The starting design is a nanobody modelled against a DUF771 domain-containing protein from Bacillaceae, with all three CDRs and a little framework meeting the target. Every structure and outcome here is a computed prediction, with no measured affinity behind it.

Target: MKLSLHDLPVSEQAVYTALKELPLEEKKTLWRLLQYTNKDHICLIPFPTANVAALNAKNIIVENPNYRGSGKSYYVLRNAPHLMKKLQAFAGRPNPLS

Starting design: QVQLQESGGGLVQPGGSLRLSCAASGFTVRNYFMSWVRQAPGEGREWVSYIPPDGGEAYYADSVKGRFTIARDNVKNTLYLLMDSLKSDDTAVYYCARFPVYRRGSSKYVGTEVWGQGTQVTVSS

Predicted starting complex, target first:
């Protein structure tokens, strides 16, 4: 199955294009984060790697200010909910951003 | 009740090896981020390694990469840290920790942060 730009609302197409332009390791990292991102766009990891920090610096993910525990929590693709659901539906398949 | 019990620490010479174990009860280790964190005397806690739920790729701090291996035994419900080429800088109390997991299709996360009591590793000549 292949993700097409035309499967997305117009408002999310620019977001999809921006994701396709990410360096390969950042695309892989985003793909892994999506496997642990809930329907409210929240993920939690024990430690942010350099690639996670790079995604944060590009505002692809945004640190969750309401999290107070150990580790780091991020909002993922809040401006592109349809894109997020489609990407998550590829679980167990090749990364559609590559 | 949810518990983590570390074991396997001890005194070892530089260049030596140890295997730490973390026996879990009250939950299934496969379903969580499981991690090792260490704390040397007078210092803060330092991340060592973590393993994501169900088949995720393990991650390591740069200071231990290539020397330490995190592993999960789902049959024994146990997390391991295999430590090779130990240095004096590795001397610390090592804690096992469970972290909450946010799940796709849910607004809630599963579990809470849980820590073991720690096991002492001392690397000394």
């Amino acid at each position: 199955m292949k993700l097409s730009l035309h499967d997305l609302p117009v408002s999310e197409q620019a977001v999809y294009t921006a994701l396709k332009e990410l360096p390969l390791e950042e695309k892989k990292t985003l793909w892994r984060l999506l496997q642990y991102t809930n329907k409210d766009h929240i993920c939690l990891i024990p430690f942010p790697t350099a690639n996670v920090a790079a995604l944060n610096a590009k505002n692809i993910i945004v640190e969750n200010p309401n999290y107070r525990g150990s580790g780091k929590s991020y909002y993922v693709l809040r401006n592109a909910p349809h894109l997020m659901k489609k990407l998550q539906a590829f679980a167990g398949r090749p990364n559609p951003l590559s | 009740q949810v518990q983590l019990q570390e074991s396997g620490g001890g005194l070892v010479q530089p260049g030596g090896s140890l295997r730490l174990s973390c026996a879990a009860s009250g939950f299934t280790v496969r379903n969580y981020f499981m991690s090792w964190v260490r704390q040397a005397p007078g210092e803060g806690r330092e991340w060592v390694s973590y393993i994501p739920p169900d088949g995720g790729e393990a991650y390591y701090a740069d200071s231990v990469k290539g020397r330490f291996t995190i592993a999960r035994d789902n049959v024994k419900n146990t997390l391991y840290l295999l430590m090779d080429s130990l240095k004096s800088d590795d001397t610390a109390v090592y804690y096992c920790a469970r972290f909450p997991v946010y799940r796709r299709g849910s607004s809630k996360y599963v579990g809470t942060e849980v820590w073991g009591q720690g096991t002492q590793v001392t690397v000394s000549s």

Numbering is sequential along each chain, not by an antibody scheme. Binder F33, W47, Y50 and F99 gather around the target loop holding P46 and F47, while binder F33, P52 and P53 meet the target's helical Y36. CDR3 reaches across the target strand containing L44, and binder E57 forms a salt bridge with target R32. Each design is made from the reference, the best so far, which is initially this one.

## Design 1

Problem: Binder Y59 rests on target T49, and binder Y102 covers target N38, I42, C43 and L44. What does Y59K/Y102G do?

Solution: The score is about level, and the reference stays. K59 still meets target T49 but sits near the like charge of R32. G102 only grazes target Q35 and Y36, and binder R104 loses target Q35. The contacts do not explain why this is tolerated.

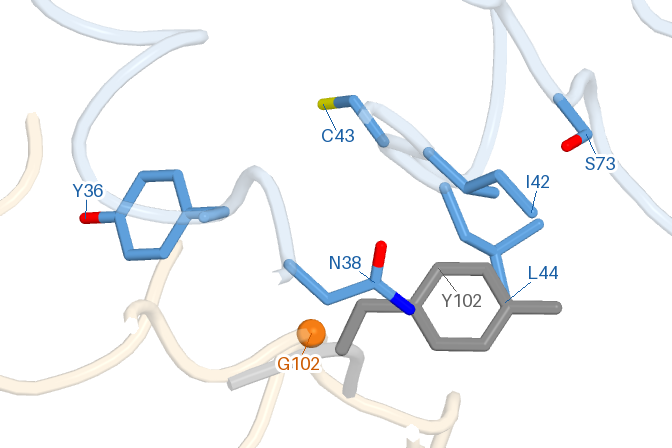
Y102G near target N38, I42, C43 and L44, with the old side chain gray, the new residue orange and the target blue. Here and below, any dashes link polar atoms that lie close in one sampled model; a bond that most other predictions lack is treated as absent in the text.

## Design 2

Problem: Binder E113 hydrogen-bonds to target S70. How does E113Q compare?

Solution: It roughly ties and is not kept. Q113 retains the bond and lies against S70, suggesting that this contact needs no charge.

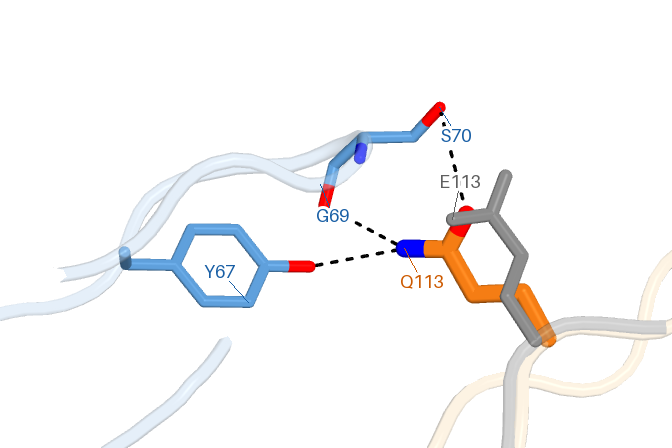
E113Q beside target Y67, G69 and S70.

## Design 3

Problem: Binder F33, in CDR1, touches target Y36 and P46, and binder Y59 touches target T49. What follows from F33S/Y59K?

Solution: The design is far inferior by the score and is dropped. No reliable binding pose emerges. Serine may be too small and polar to replace a ring between two target rings, but neither edit is isolated.

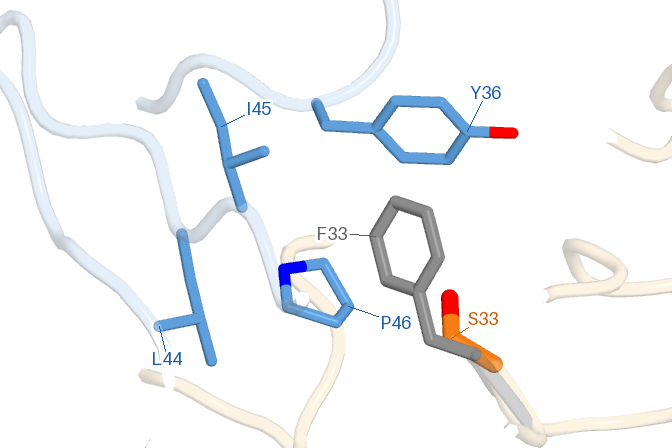
F33S with target Y36, L44, I45 and P46.

## Design 4

Problem: Binder P52 leans on target Y36. Binder R104 lies against target Q35 and Q88, hydrogen-bonding to the former and to the latter's backbone. How does P52F/R104N fare?

Solution: Superior by the score, it becomes the reference. F52 spans target R32 and Y36, whereas N104 only brushes the area around target Q35 and Q88. Binder F33 gains target I45, binder R103 gains target Y36, and binder Y50 hydrogen-bonds to the target's F47 backbone. Broader aromatic coverage of the helix may help, though the edits cannot be credited separately.

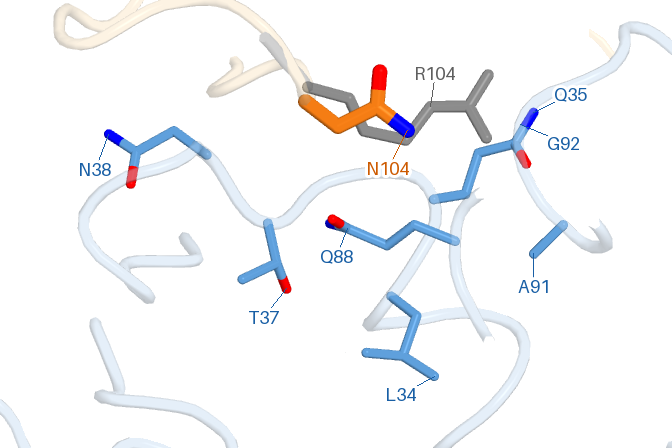
R104N among target L34, Q35, T37, N38 and Q88.

## Design 5

Problem: In CDR3, F99 contacts target P46, S70 and G71, while binder K108 has no steady partner. What comes of F99P/K108R?

Solution: By the score it is far inferior, so the reference holds. The binder cannot be placed with confidence. Proline removes an aromatic ring and may distort CDR3, but K108R could also contribute.

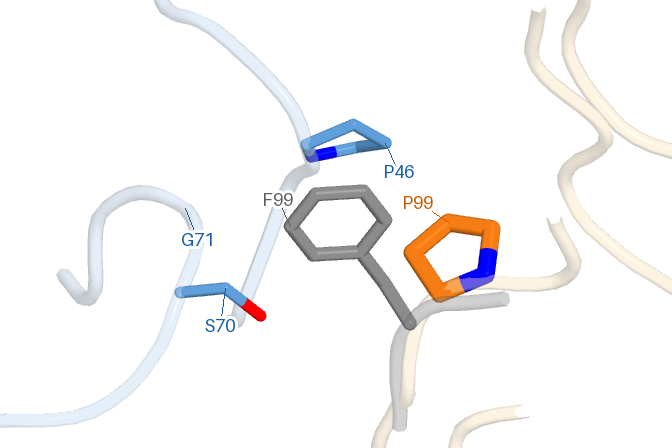
F99P near target P46, S70 and G71.

## Design 6

Problem: Binder N104 lightly touches target L34, Q35, T37, N38 and Q88. Where does N104P land?

Solution: It is superior by the score and is carried forward. P104 settles against target Q35 and Q88. Its ring probably supplies a compact packing surface while stiffening CDR3.

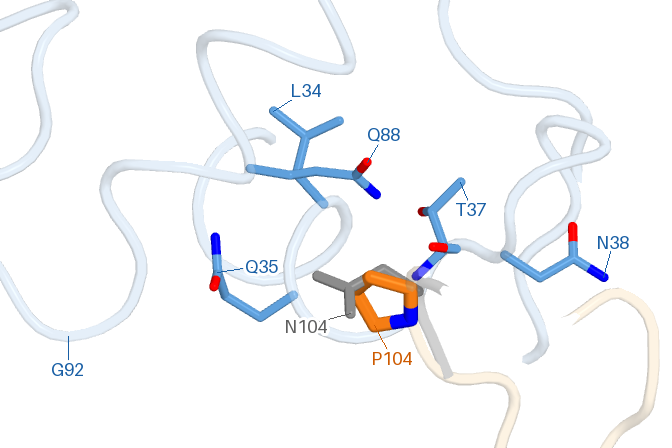
N104P with target L34, Q35, T37, N38 and Q88.

## Design 7

Problem: Binder F33 now touches target Y36, I45 and P46, and binder R103 also meets Y36. What does F33A/R103Q do?

Solution: The pair is far inferior by the score and is discarded. A33 makes no lasting contact, and Q103 just skims target T37 and N38. Hydrogen bonds from binder D54 to target Y36 and from binder S107's backbone to target N38 disappear. Both edits strip packing from Y36, a plausible cause.

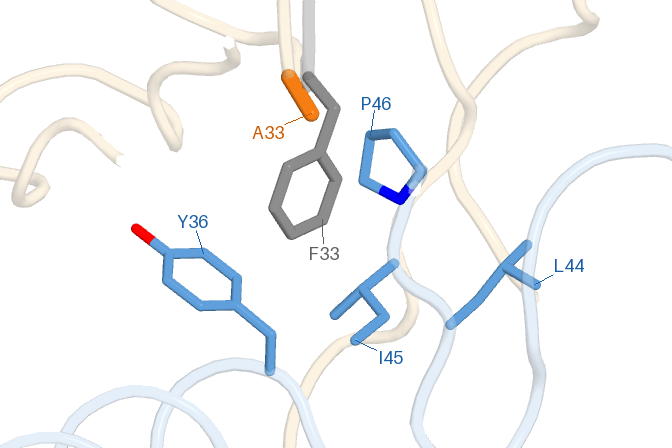
F33A beside target Y36, L44, I45 and P46.

## Design 8

Problem: Binder Y50, in CDR2, lies on target P46 and F47 and hydrogen-bonds to the F47 backbone. How does Y50I compare?

Solution: It scores as inferior, leaving the reference in place. I50 keeps only target P46, although binder F99 picks up target F47. Isoleucine lacks both the ring and the hydroxyl, and either loss could matter.

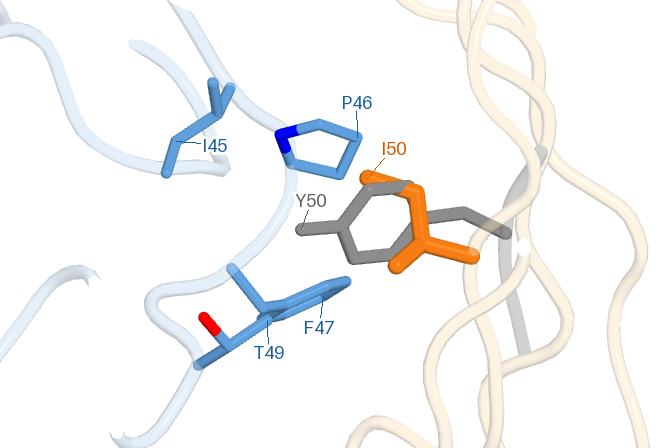
Y50I with target I45, P46, F47 and T49.

## Design 9

Problem: Binder R103 rests against target Y36. What happens with R103Q alone?

Solution: The result is inferior by the score and is not kept. Q103 makes only glancing contacts with target T37 to K39 and N95 to L97. Binder N31 and V110 gain target L97, but binder D54 loses its bond to target Y36. Arginine's long side chain seems to suit that tyrosine better. Design 7 falls further from the same reference, implying that F33A has its own cost.

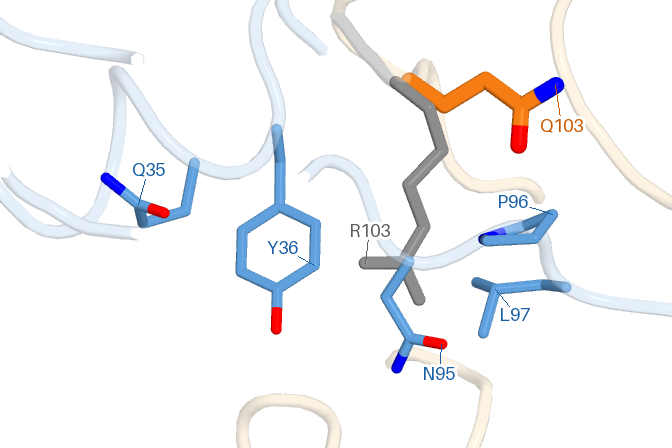
R103Q near target Q35, Y36, N95, P96 and L97.

## Design 10

Problem: Binder P53, in CDR2, sits against target Y36 and hydrogen-bonds to it through the backbone. How does P53M fare?

Solution: It is far inferior by the score, and the reference stands. M53 keeps both interactions, yet binder P100 loses target L44. The local contacts explain little; perhaps replacing the rigid ring alters how the binder sits.

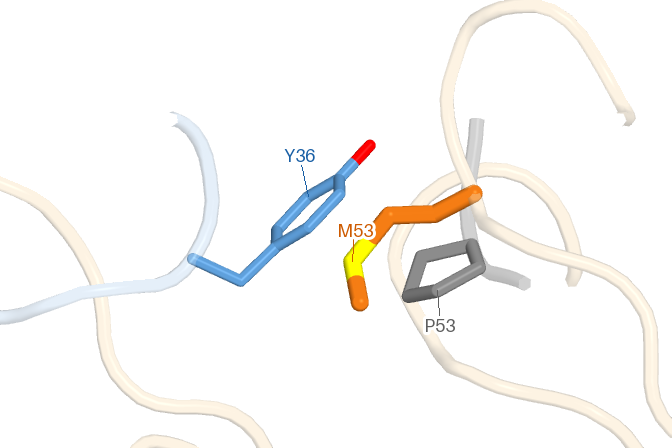
P53M beside target Y36.

## Design 11

Problem: In CDR3, G105 grazes target K39, while binder S107 lies against K39 and hydrogen-bonds through its backbone to target N38. What follows from G105L/S107T?

Solution: The score rates it superior, making it the reference. Both positions keep their contacts, and binder E113 gains a hydrogen bond to the target's S70 backbone. Leucine and threonine may restrict the loop's flexibility, but their shares are unknown.

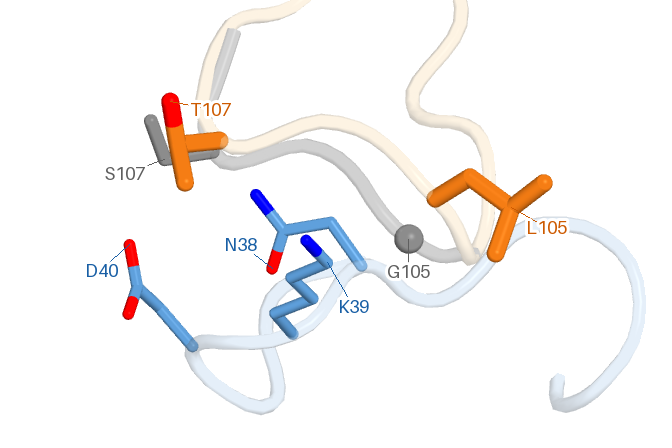
G105L/S107T with target N38, K39 and D40.

## Design 12

Problem: Binder Y109, in CDR3, has no persistent target contact. What does Y109A do?

Solution: This design is superior by the score and takes over as the reference. A109 has no steady partner either, so contacts offer no explanation. Removing bulk might let the loop settle more easily.

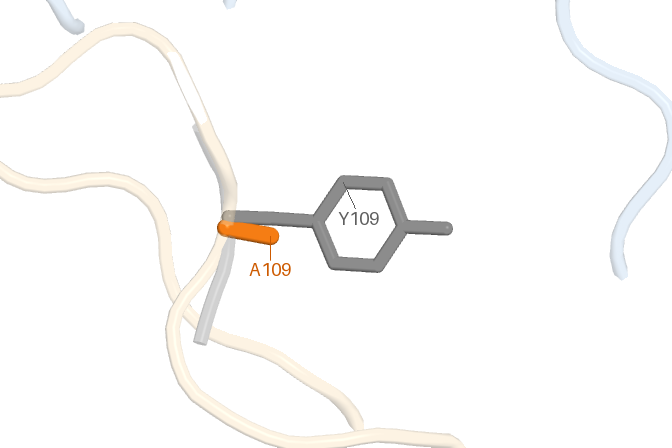
Y109A, with no target residue close enough to draw.

## Design 13

Problem: Binder P53 still has its packing and backbone hydrogen bond with target Y36. Where does P53G land?

Solution: Far inferior by the score, it is set aside. G53 hardly reaches Y36. Binder D54 loses its bond to Y36, and binder E113 its bond to the target's S70 backbone, though binder W47 gains target P46 and binder F99 gains target L44 and I45. Glycine probably loosens CDR2 as well as removing packing surface.

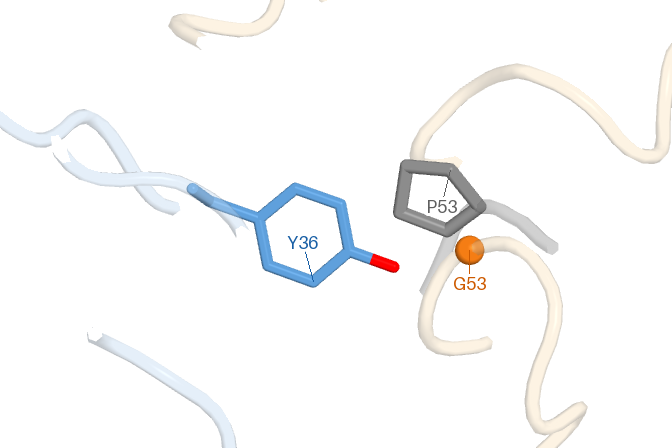
P53G next to target Y36.

## Design 14

Problem: With binder P53 making the same contacts to target Y36, what comes of P53I?

Solution: This too is far inferior by the score, so proline stays. I53 touches Y36 without the backbone bond. Binder F33 loses target I45, and binder P104 loses a backbone hydrogen bond with target K39. Hydrophobic bulk apparently cannot substitute for proline's shape.

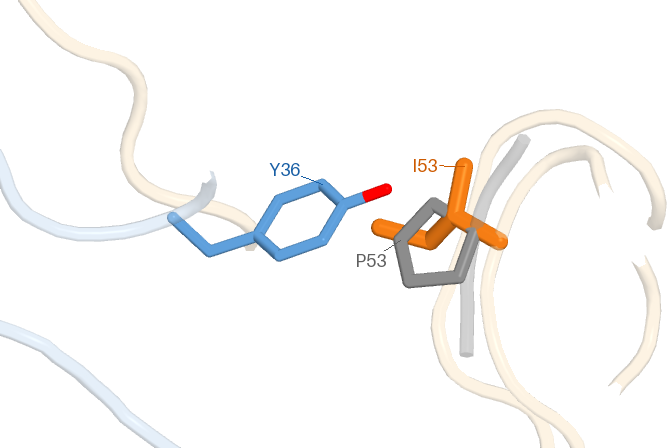
P53I with target Y36.

## Design 15

Problem: The backbone of binder S106 hydrogen-bonds to target N38 and to the backbone of target K39. How does S106T compare?

Solution: The score is essentially unchanged, and the reference remains. T106 keeps only the K39 bond, and binder F99 loses target G71. A position working through its backbone can plausibly tolerate an extra methyl group.

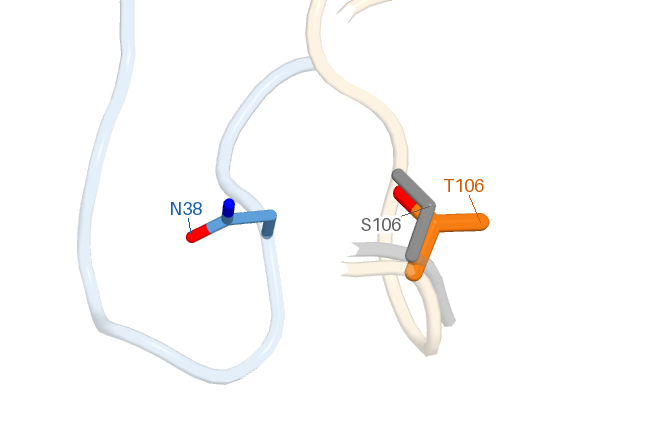
S106T beside target N38.

## Design 16

Problem: Binder Y50 meets target P46 and F47, bonding to the latter's backbone, while binder P53 touches and bonds to target Y36. What does Y50F/P53A do?

Solution: It is inferior by the score and is not adopted. F50 touches target P46, F47 and T49 but loses the hydrogen bond, while A53 retains both Y36 interactions. Binder S35 gains target P46, and binder F99 loses target G71. The missing hydroxyl, a freer CDR2 backbone or both may be responsible.

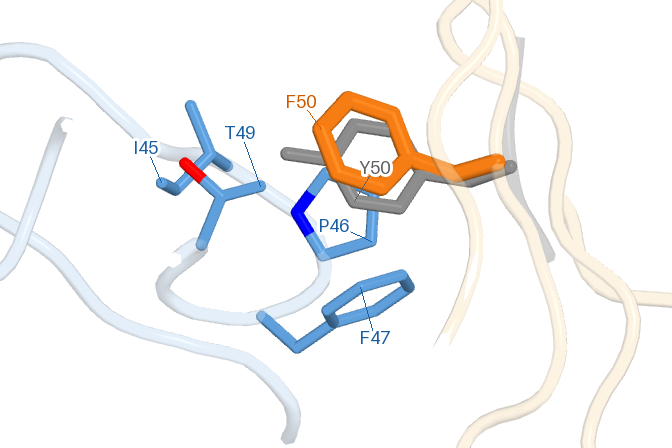
Y50F near target I45, P46, F47 and T49.

## What the target favors

The best overall is design 12, which carries P52F/R104P/G105L/S107T/Y109A. It is far superior to the start by the score, and its interface is confidently predicted.

Final design: QVQLQESGGGLVQPGGSLRLSCAASGFTVRNYFMSWVRQAPGEGREWVSYIFPDGGEAYYADSVKGRFTIARDNVKNTLYLLMDSLKSDDTAVYYCARFPVYRPLSTKAVGTEVWGQGTQVTVSS

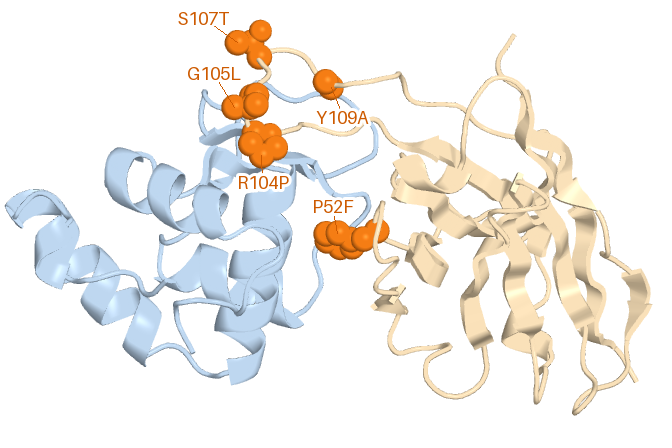
The final complex, with the target pale blue, the binder pale orange and side chains that differ from the start as orange spheres.

The predictions favor surrounding target Y36 with binder F33, F52, P53, V101 and R103, plus a hydrogen bond from binder D54. Aromatic rings suit 33 and apparently 52, proline suits 53, and arginine outperforms glutamine at 103. Around target P46 and F47, they favor the binder's aromatic cluster of F33, W47, Y50 and F99, with tyrosine at 50 supplying both packing and a bond to the target backbone.

In CDR3, they favor proline at 104 against target Q35 and Q88, the L105 and T107 pair near target K39, and a small residue at 109. Glutamate or glutamine at 113 serves target S70, and the tyrosines at binder 59 and 102 are replaceable together. The edits to avoid, by these predictions, are replacing binder P53, shrinking F33 and giving up Y50 or R103; proline at 99 is also suspect.